# A minibinder interface on a Gilvibacter DUF1572 protein

The target was a DUF1572 domain-containing protein from an unclassified Gilvibacter. Its binding site ran along one face of a long helix and took in neighbouring loops.

Target sequence: MKSKELADRLREVILNGTWVANTNFKDQIQDMDFQGANLSLAGRNSIGLLAQHIHYYIAGVLEAFQSGQLTIRDKFSFDFSPFESQQQWKDFQESFWKDTEALAQIIQAMPDADLGEAFIDPKYGHMQRNIDGLIEHSYYHLGQVALLKKMIAQQNGVE

Starting 64-residue minibinder: FNIDQKASKADLGEYARQTGDPELMSIYRALAAIDDADDDDDDDDERRVWRLFALVARRLARNN

The two are predicted to dock like this:
């Protein structure tokens, strides 16, 4: 089923995949402490901010499927504060994993015919194109996180 | 355009040069070719950039 394949691709980039990128967001960040997540290398977006950015879109699309309205906006997609504690960082991670799986469940339950229908807001085109975009955008930031982790390690002299 | 993409491309180039990694250099050159193209389809270019950064993740996660 095409809808199950899309849902599995979303799970792959965030939760459990290794084939396309040899890694996923959970593997990259789950063992990181909140100070590492907040680290801003020479003014760059921190890894924690990038994770919040991706989660913003996942949670926004999830809410849109549940409510019928898409309320997220690109101008707010980086508007997040640094984490104030390890507990806050862990709570965010749990929300990230939970919202990703909830969205994947909704996607896989779609009839394949619905993938050709309009997205919740029709100005964004078809359902499948928007889900593809969400997945591909997530892979972009996954690559960015992997690069940032290497650069941070290099600056610390560990690599 | 996302300013973050431009910074990320420059970072990739610097890291690839410093490490001498030919696969990262190949990805960087592909990104530069997108910038040099006199094209009018911004959506297609954006998704091409996104897919190339998936390859960055793949290379950096290997053997690390």
């Amino acid at each position: 089923m095409k809808s199950k394949e899309l849902a599995d691709r979303l799970r792959e980039v965030i939760l459990n995949g290794t084939w396309v990128a040899n890694t996923n967001f959970k593997d990259q960040i789950q063992d990181m402490d909140f100070q590492g997540a907040n680290l801003s290398l020479a003014g760059r977006n921190s890894i924690g901010l990038l994770a919040q950015h991706i989660h913003y879109y996942i949670a926004g699309v999830l809410e849109a499927f549940q409510s019928g309205q898409l309320t997220i906006r690109d101008k707010f997609s980086f508007d997040f504060s640094p984490f104030e504690s390890q507990q806050q960082w862990k709570d965010f991670q749990e929300s990230f994993w939970k919202d990703t799986e909830a969205l994947a469940q909704i996607i896989q339950a779609m009839p394949d015919a619905d993938l050709g229908e309009a997205f919740i807001d029709p100005k964004y085109g078809h359902m499948q194109r928007n889900i593809d975009g969400l997945i591909e955008h997530s892979y972009y930031h996954l690559g960015q996180v992997a690069l940032l982790k290497k650069m941070i390690a290099q600056q610390n002299g560990v690599e | 355009f996302n300013i973050d993409q431009k910074a990320s491309k420059a970072d990739l180039g610097e890291y690839a040069r410093q490490t001498g990694d030919p696969e990262l250099m190949s990805i960087y050159r592909a990104l530069a070719a997108i910038d040099d193209a006199d094209d009018d389809d911004d959506d297609d270019d954006e998704r091409r950039v996104w897919r190339l950064f998936a390859l960055v993740a793949r290379r950096l996660a290997r053997n690390n």

All structures and binding effects described here were computed, not measured. Each mutant was built on the template, meaning the best design so far, and compared with it. Mutations were carried forward only where stated. Target residues are labelled as such, and all others belong to the binder.

## Contacts along binder helices 1 and 3

Set against the template, Y15→R + R51→M + F53→M + N64→Q was a far weaker predicted binder. It removed aromatic rings lying against target L147 (Y15) and target Y140 (F53), as well as the salt bridge from R51 to target E136. It also altered N64, which had hydrogen-bonded to target K150. No reliable complex emerged, and no single mutation could be blamed.

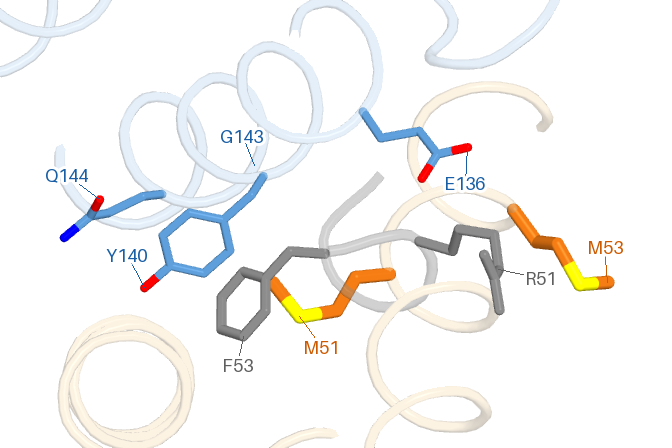
F53→M and R51→M overlaid on the template's pose, with old side chains gray, new ones orange, and target E136, Y140, G143 and Q144 blue. Dashes in these pictures mark polar contacts in a single prediction; a bond that most other predictions lack is treated as absent in the text.

The L12→M mutant looked essentially unchanged in predicted binding. L12 had only grazed target L147, whereas the longer methionine rested against it. The closer contact brought no evident benefit, and leucine stayed.

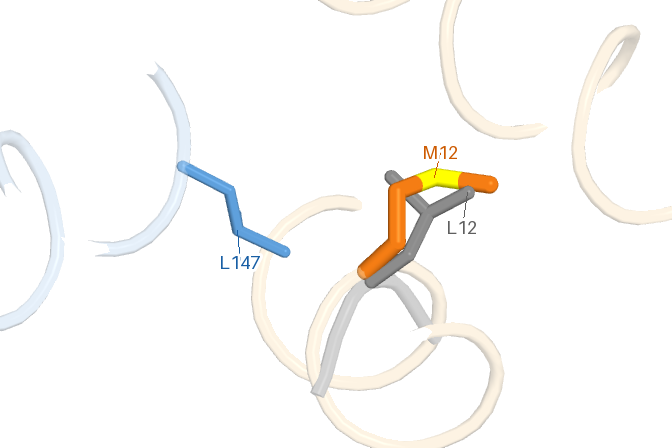
L12→M beside target L147.

Introducing Y15→A + F53→N + A54→S + R58→E gave much looser predicted binding. Both aromatic rings were lost, a hydroxyl appeared where A54 had met target Y139, and the charge was reversed beside target A21 and N22. Lost nonpolar packing was a plausible cause, although the mutant's placement was too uncertain to confirm it.

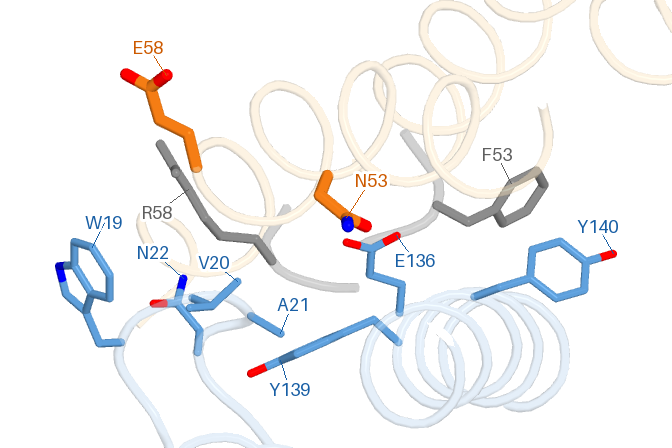
R58→E and F53→N overlaid on the template's pose, near target A21, N22, Y139 and Y140.

A54→L left the design a stronger predicted binder. In helix 3, alanine had reached only target Y139, while leucine kept that contact and extended to target loop residues V20 and A21. The larger hydrophobic side chain probably filled space between the target's helix and loop, outweighing the loss of R58's packing against target N22. This mutant became the template.

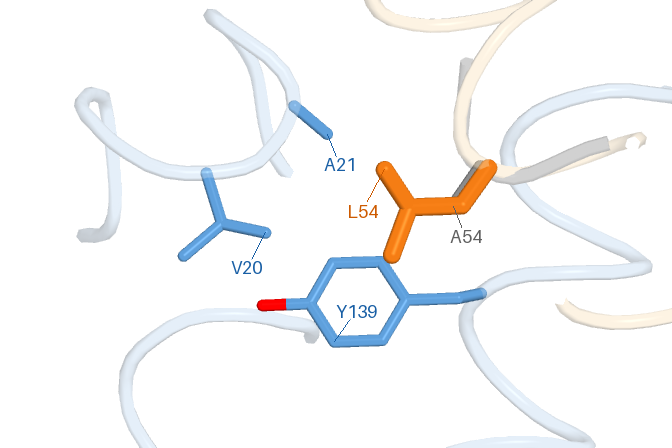
A54→L with target V20, A21 and Y139.

## The ends and centre of the site

By the model's reckoning, Q18→K + D43→E + V49→A + L60→Q was a far weaker binder than the template. Q18 had hydrogen-bonded to target Q154, D43 had paired with target R129, and V49 had brushed target Y140. L60 had lain against target A146, L147 and K150, a largely nonpolar surface that may suit glutamine poorly. The new contacts could not be established.

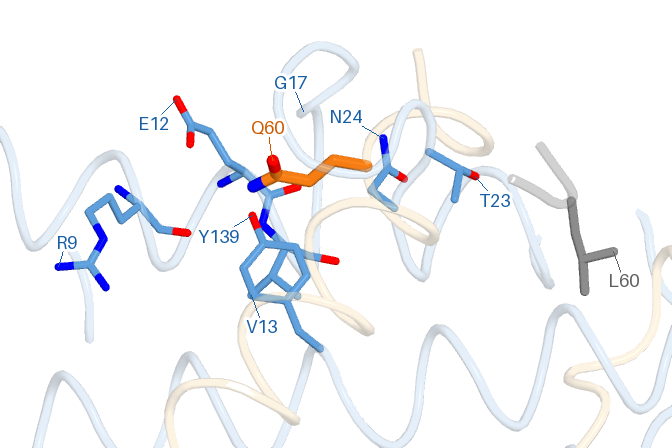
L60→Q overlaid on the template's pose, with target residues including T23, N24 and Y139.

Relative to the template, D4→M + Y15→M + R47→S + W50→S was predicted to bind far more weakly. Methionine could not replicate the hydrogen bonds from D4 to target N45, Y140 and Q144, and the Y15 ring was again absent. Small serines replaced R47, salt-bridged to target E136, and W50, spread across the target's helix. With so much removed together, no dependable binding geometry was found.

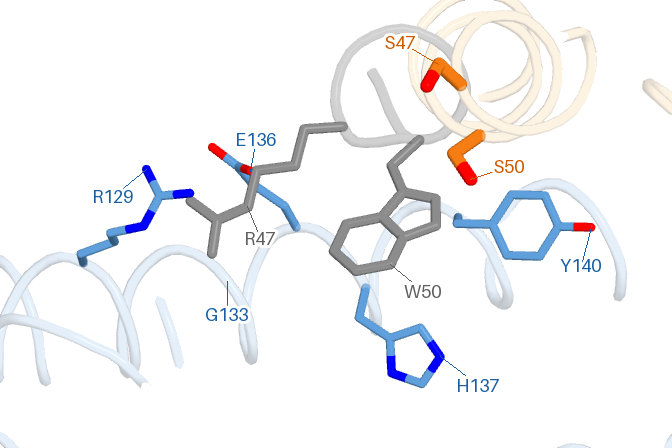
W50→S and R47→S overlaid on the template's pose, near target R129, G133, E136, H137 and Y140.

The L12→Q + L54→A + R58→H + L60→I mutant looked like a large step backward in the predictions. It undid the favourable leucine at 54, changed R58 beside target A21 and N22, and put a β-branched residue where L60 had met target A146 and L147. The end of helix 3 may have fitted less well, but the modelled complex was too doubtful to show this.

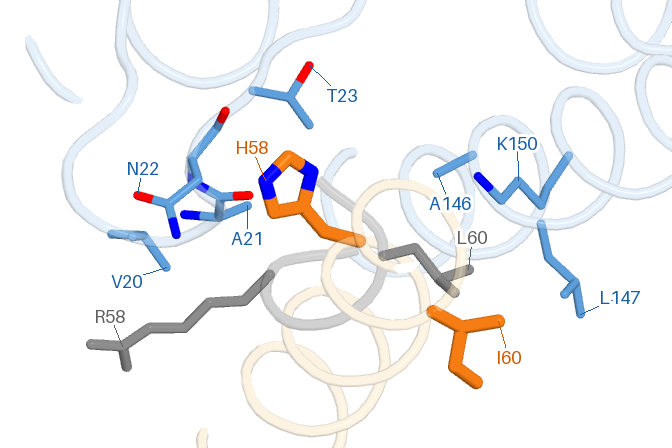
R58→H and L60→I with target A21, N22, A146, L147 and K150.

With F1→L + D4→K + L12→K + R51→T introduced, modelled binding became much looser. F1 had made no lasting contact and L12 very little. Likelier causes were the charge reversal beside target N45 and Q144 and the removal of R51's salt bridge to target E136, though the mutant could not be placed reliably.

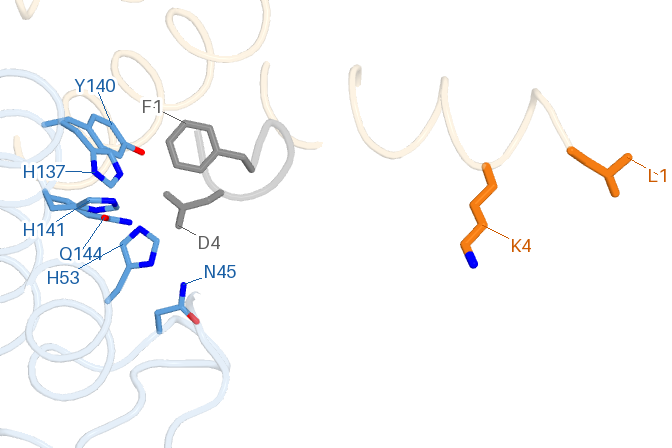
D4→K and F1→L overlaid on the template's pose, near target N45, Y140, H141 and Q144.

## Aromatic side chains and the loop-facing surface

W50→A left the design a weaker predicted binder. Tryptophan had covered target G133, E136, H137 and Y140, whereas alanine touched only target E136. The hydrogen bond from D4 to target Y140 and the salt bridge from R51 to target E136 also disappeared. Because glycine has no side chain, target G133 probably left room that a broad ring could fill and a methyl group could not.

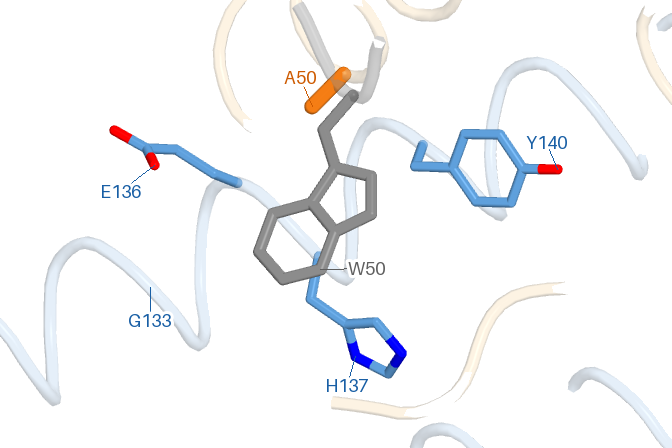
W50→A with target G133, E136, H137 and Y140.

The model judged Y15→E a far weaker binder than the template. The helix 1 tyrosine had rested on target L147, K150 and Q154, and its replacement alone left no trustworthy bound arrangement. Although glutamate might in principle pair with target K150, the result suggested that this patch favoured a ring lying across leucine and the aliphatic part of lysine.

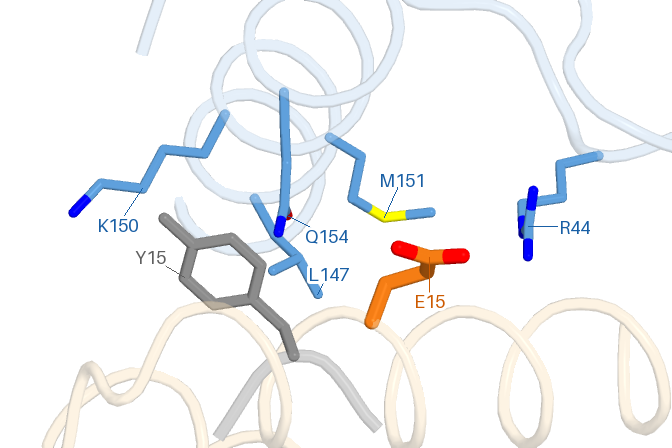
Y15→E with target R44, L147, K150, M151 and Q154.

Compared with the template, L12→F + Q18→H + R51→A + L54→A was a weaker predicted binder. F12 still only skimmed target L147, and H18 preserved the hydrogen bond to target Q154. However, A51 lost target E136, A54 lost target V20 and A21, and S8 no longer hydrogen-bonded to target Y140. Given the earlier single mutant at 54, that reversion probably contributed.

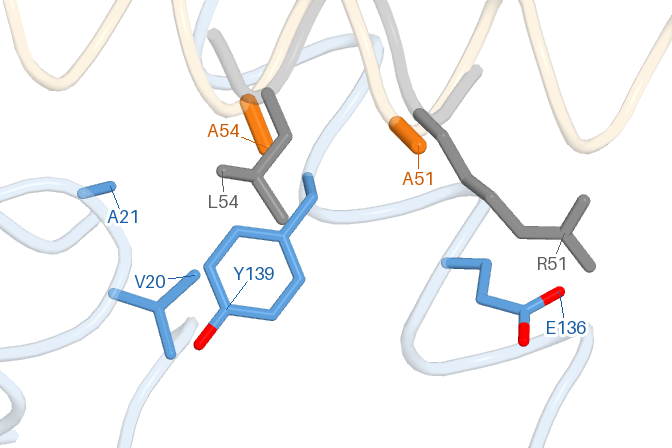
L54→A and R51→A with target V20, A21, E136 and Y139.

The R47→Q + L54→Y + R58→G + R62→E mutant looked like a major setback for predicted binding, and its position on the target was unresolved. Glutamine lacked the charge that had paired R47 with target E136, while R62 had scarcely reached target N22. Tyrosine may have been too bulky beside target V20 and A21, and glycine may have destabilised helix 3.

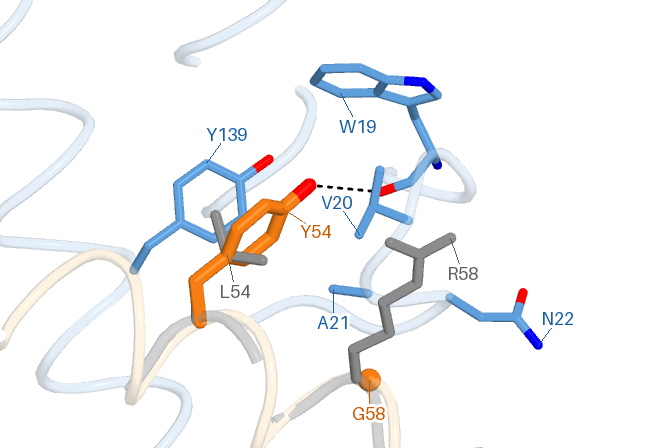
L54→Y and R58→G with target W19, V20, A21, N22 and Y139.

## The start of helix 1 and the charged surface

Introducing D4→E + K9→A + D43→E + E46→N produced much tighter predicted binding. E4 gave up the hydrogen bond to target N45, kept those to target Y140 and Q144, and added packing against that tyrosine. E43 retained the salt bridge to target R129, and positions 9 and 46 made no persistent contact before or after. Glutamate's extra reach at 4 may have helped, but these modest contact changes did not fully explain the gain, and no mutation was tested alone. All four entered the template.

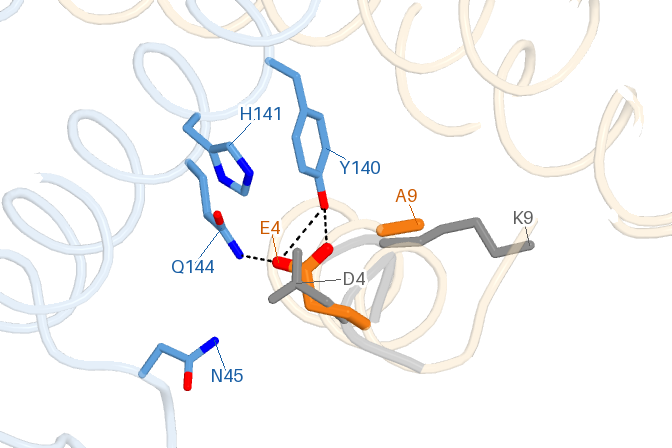
D4→E and K9→A with target N45, Y140, H141 and Q144.

Q5→N left the binder with weaker predicted affinity. Glutamine had packed against target Y140, whereas the shorter asparagine hydrogen-bonded to it, and neighbouring E4 lost its bonds to target Y140 and Q144. The new hydrogen bond apparently came at the expense of a more useful network.

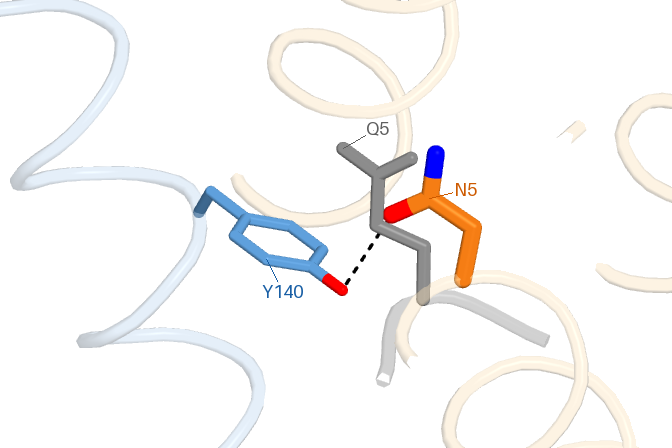
Q5→N beside target Y140.

By the model's estimate, D36→R was about as good a binder as the template. Neither side chain engaged the target steadily from helix 2, which probably explained why charge reversal mattered little. D36 was retained.

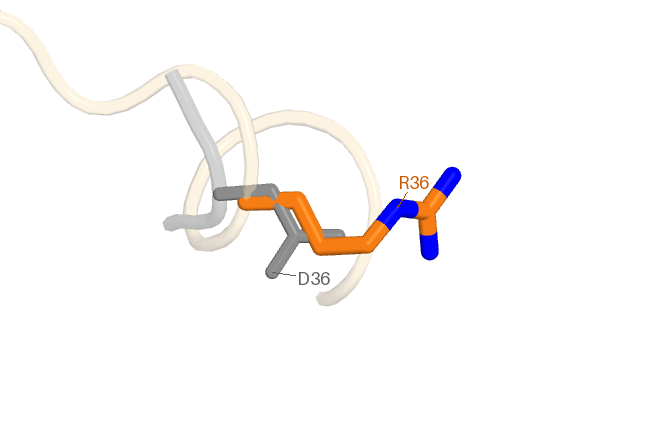
D36→R, with no target residue near enough to be drawn.

Set against the template, E4→Q + Q5→L + D11→Y + R51→Q was a far weaker predicted binder. Q4 only grazed target N45 and Q144, L5 hardly met target Y140, and S8 lost its hydrogen bond to that tyrosine. The salt bridges from D11 to target R44 and from R51 to target E136 were gone. New packing of Y11 on target L147 and F53 on target Q144 evidently did not compensate.

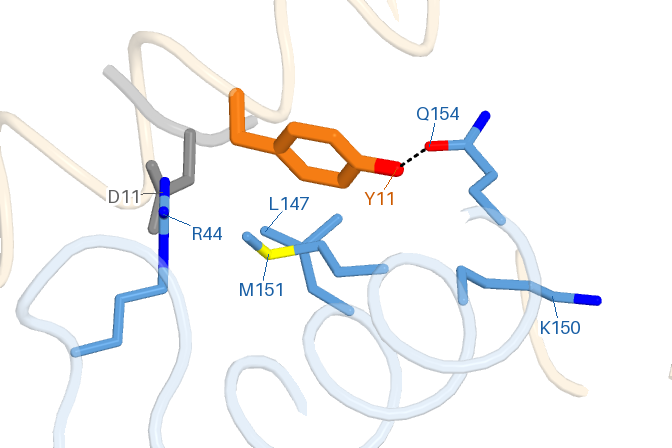
D11→Y with target R44, L147, K150, M151 and Q154.

## The whole interface

The best design carried D4→E + K9→A + D43→E + E46→N + A54→L. It was predicted to bind far better than the starting design, and its interface was modelled with confidence.

Final sequence: FNIEQKASAADLGEYARQTGDPELMSIYRALAAIDDADDDDDEDDNRRVWRLFLLVARRLARNN

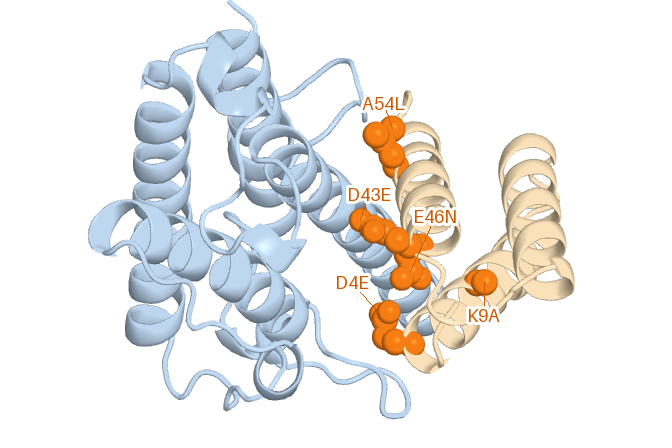
The final complex, with the target pale blue, the binder pale orange and side chains that differ from the start as orange spheres.

The predictions favoured large nonpolar surfaces along the target's helix. Single mutants supported tyrosine at 15 against target L147 and K150, tryptophan at 50 over target G133 and H137, and leucine at 54 between target V20, A21 and Y139. F53 and L60 extended this surface, although they were changed only in combinations.

Around target Y140 and Q144, the favoured arrangement was a polar network of E4, Q5 and S8, with glutamine preferred to asparagine at 5. The best design also matched charges, placing acidic residues at 11 and 43 opposite target R44 and R129, and arginines at 47 and 51 opposite target E136. These pairs were not tested individually.

Single mutations at 12 and 36 offered no clear gain. The predictions argued against placing an acid at 15, shrinking 50 or 54 to alanine, shortening 5, or trading several hydrogen bonds and salt bridges for extra packing.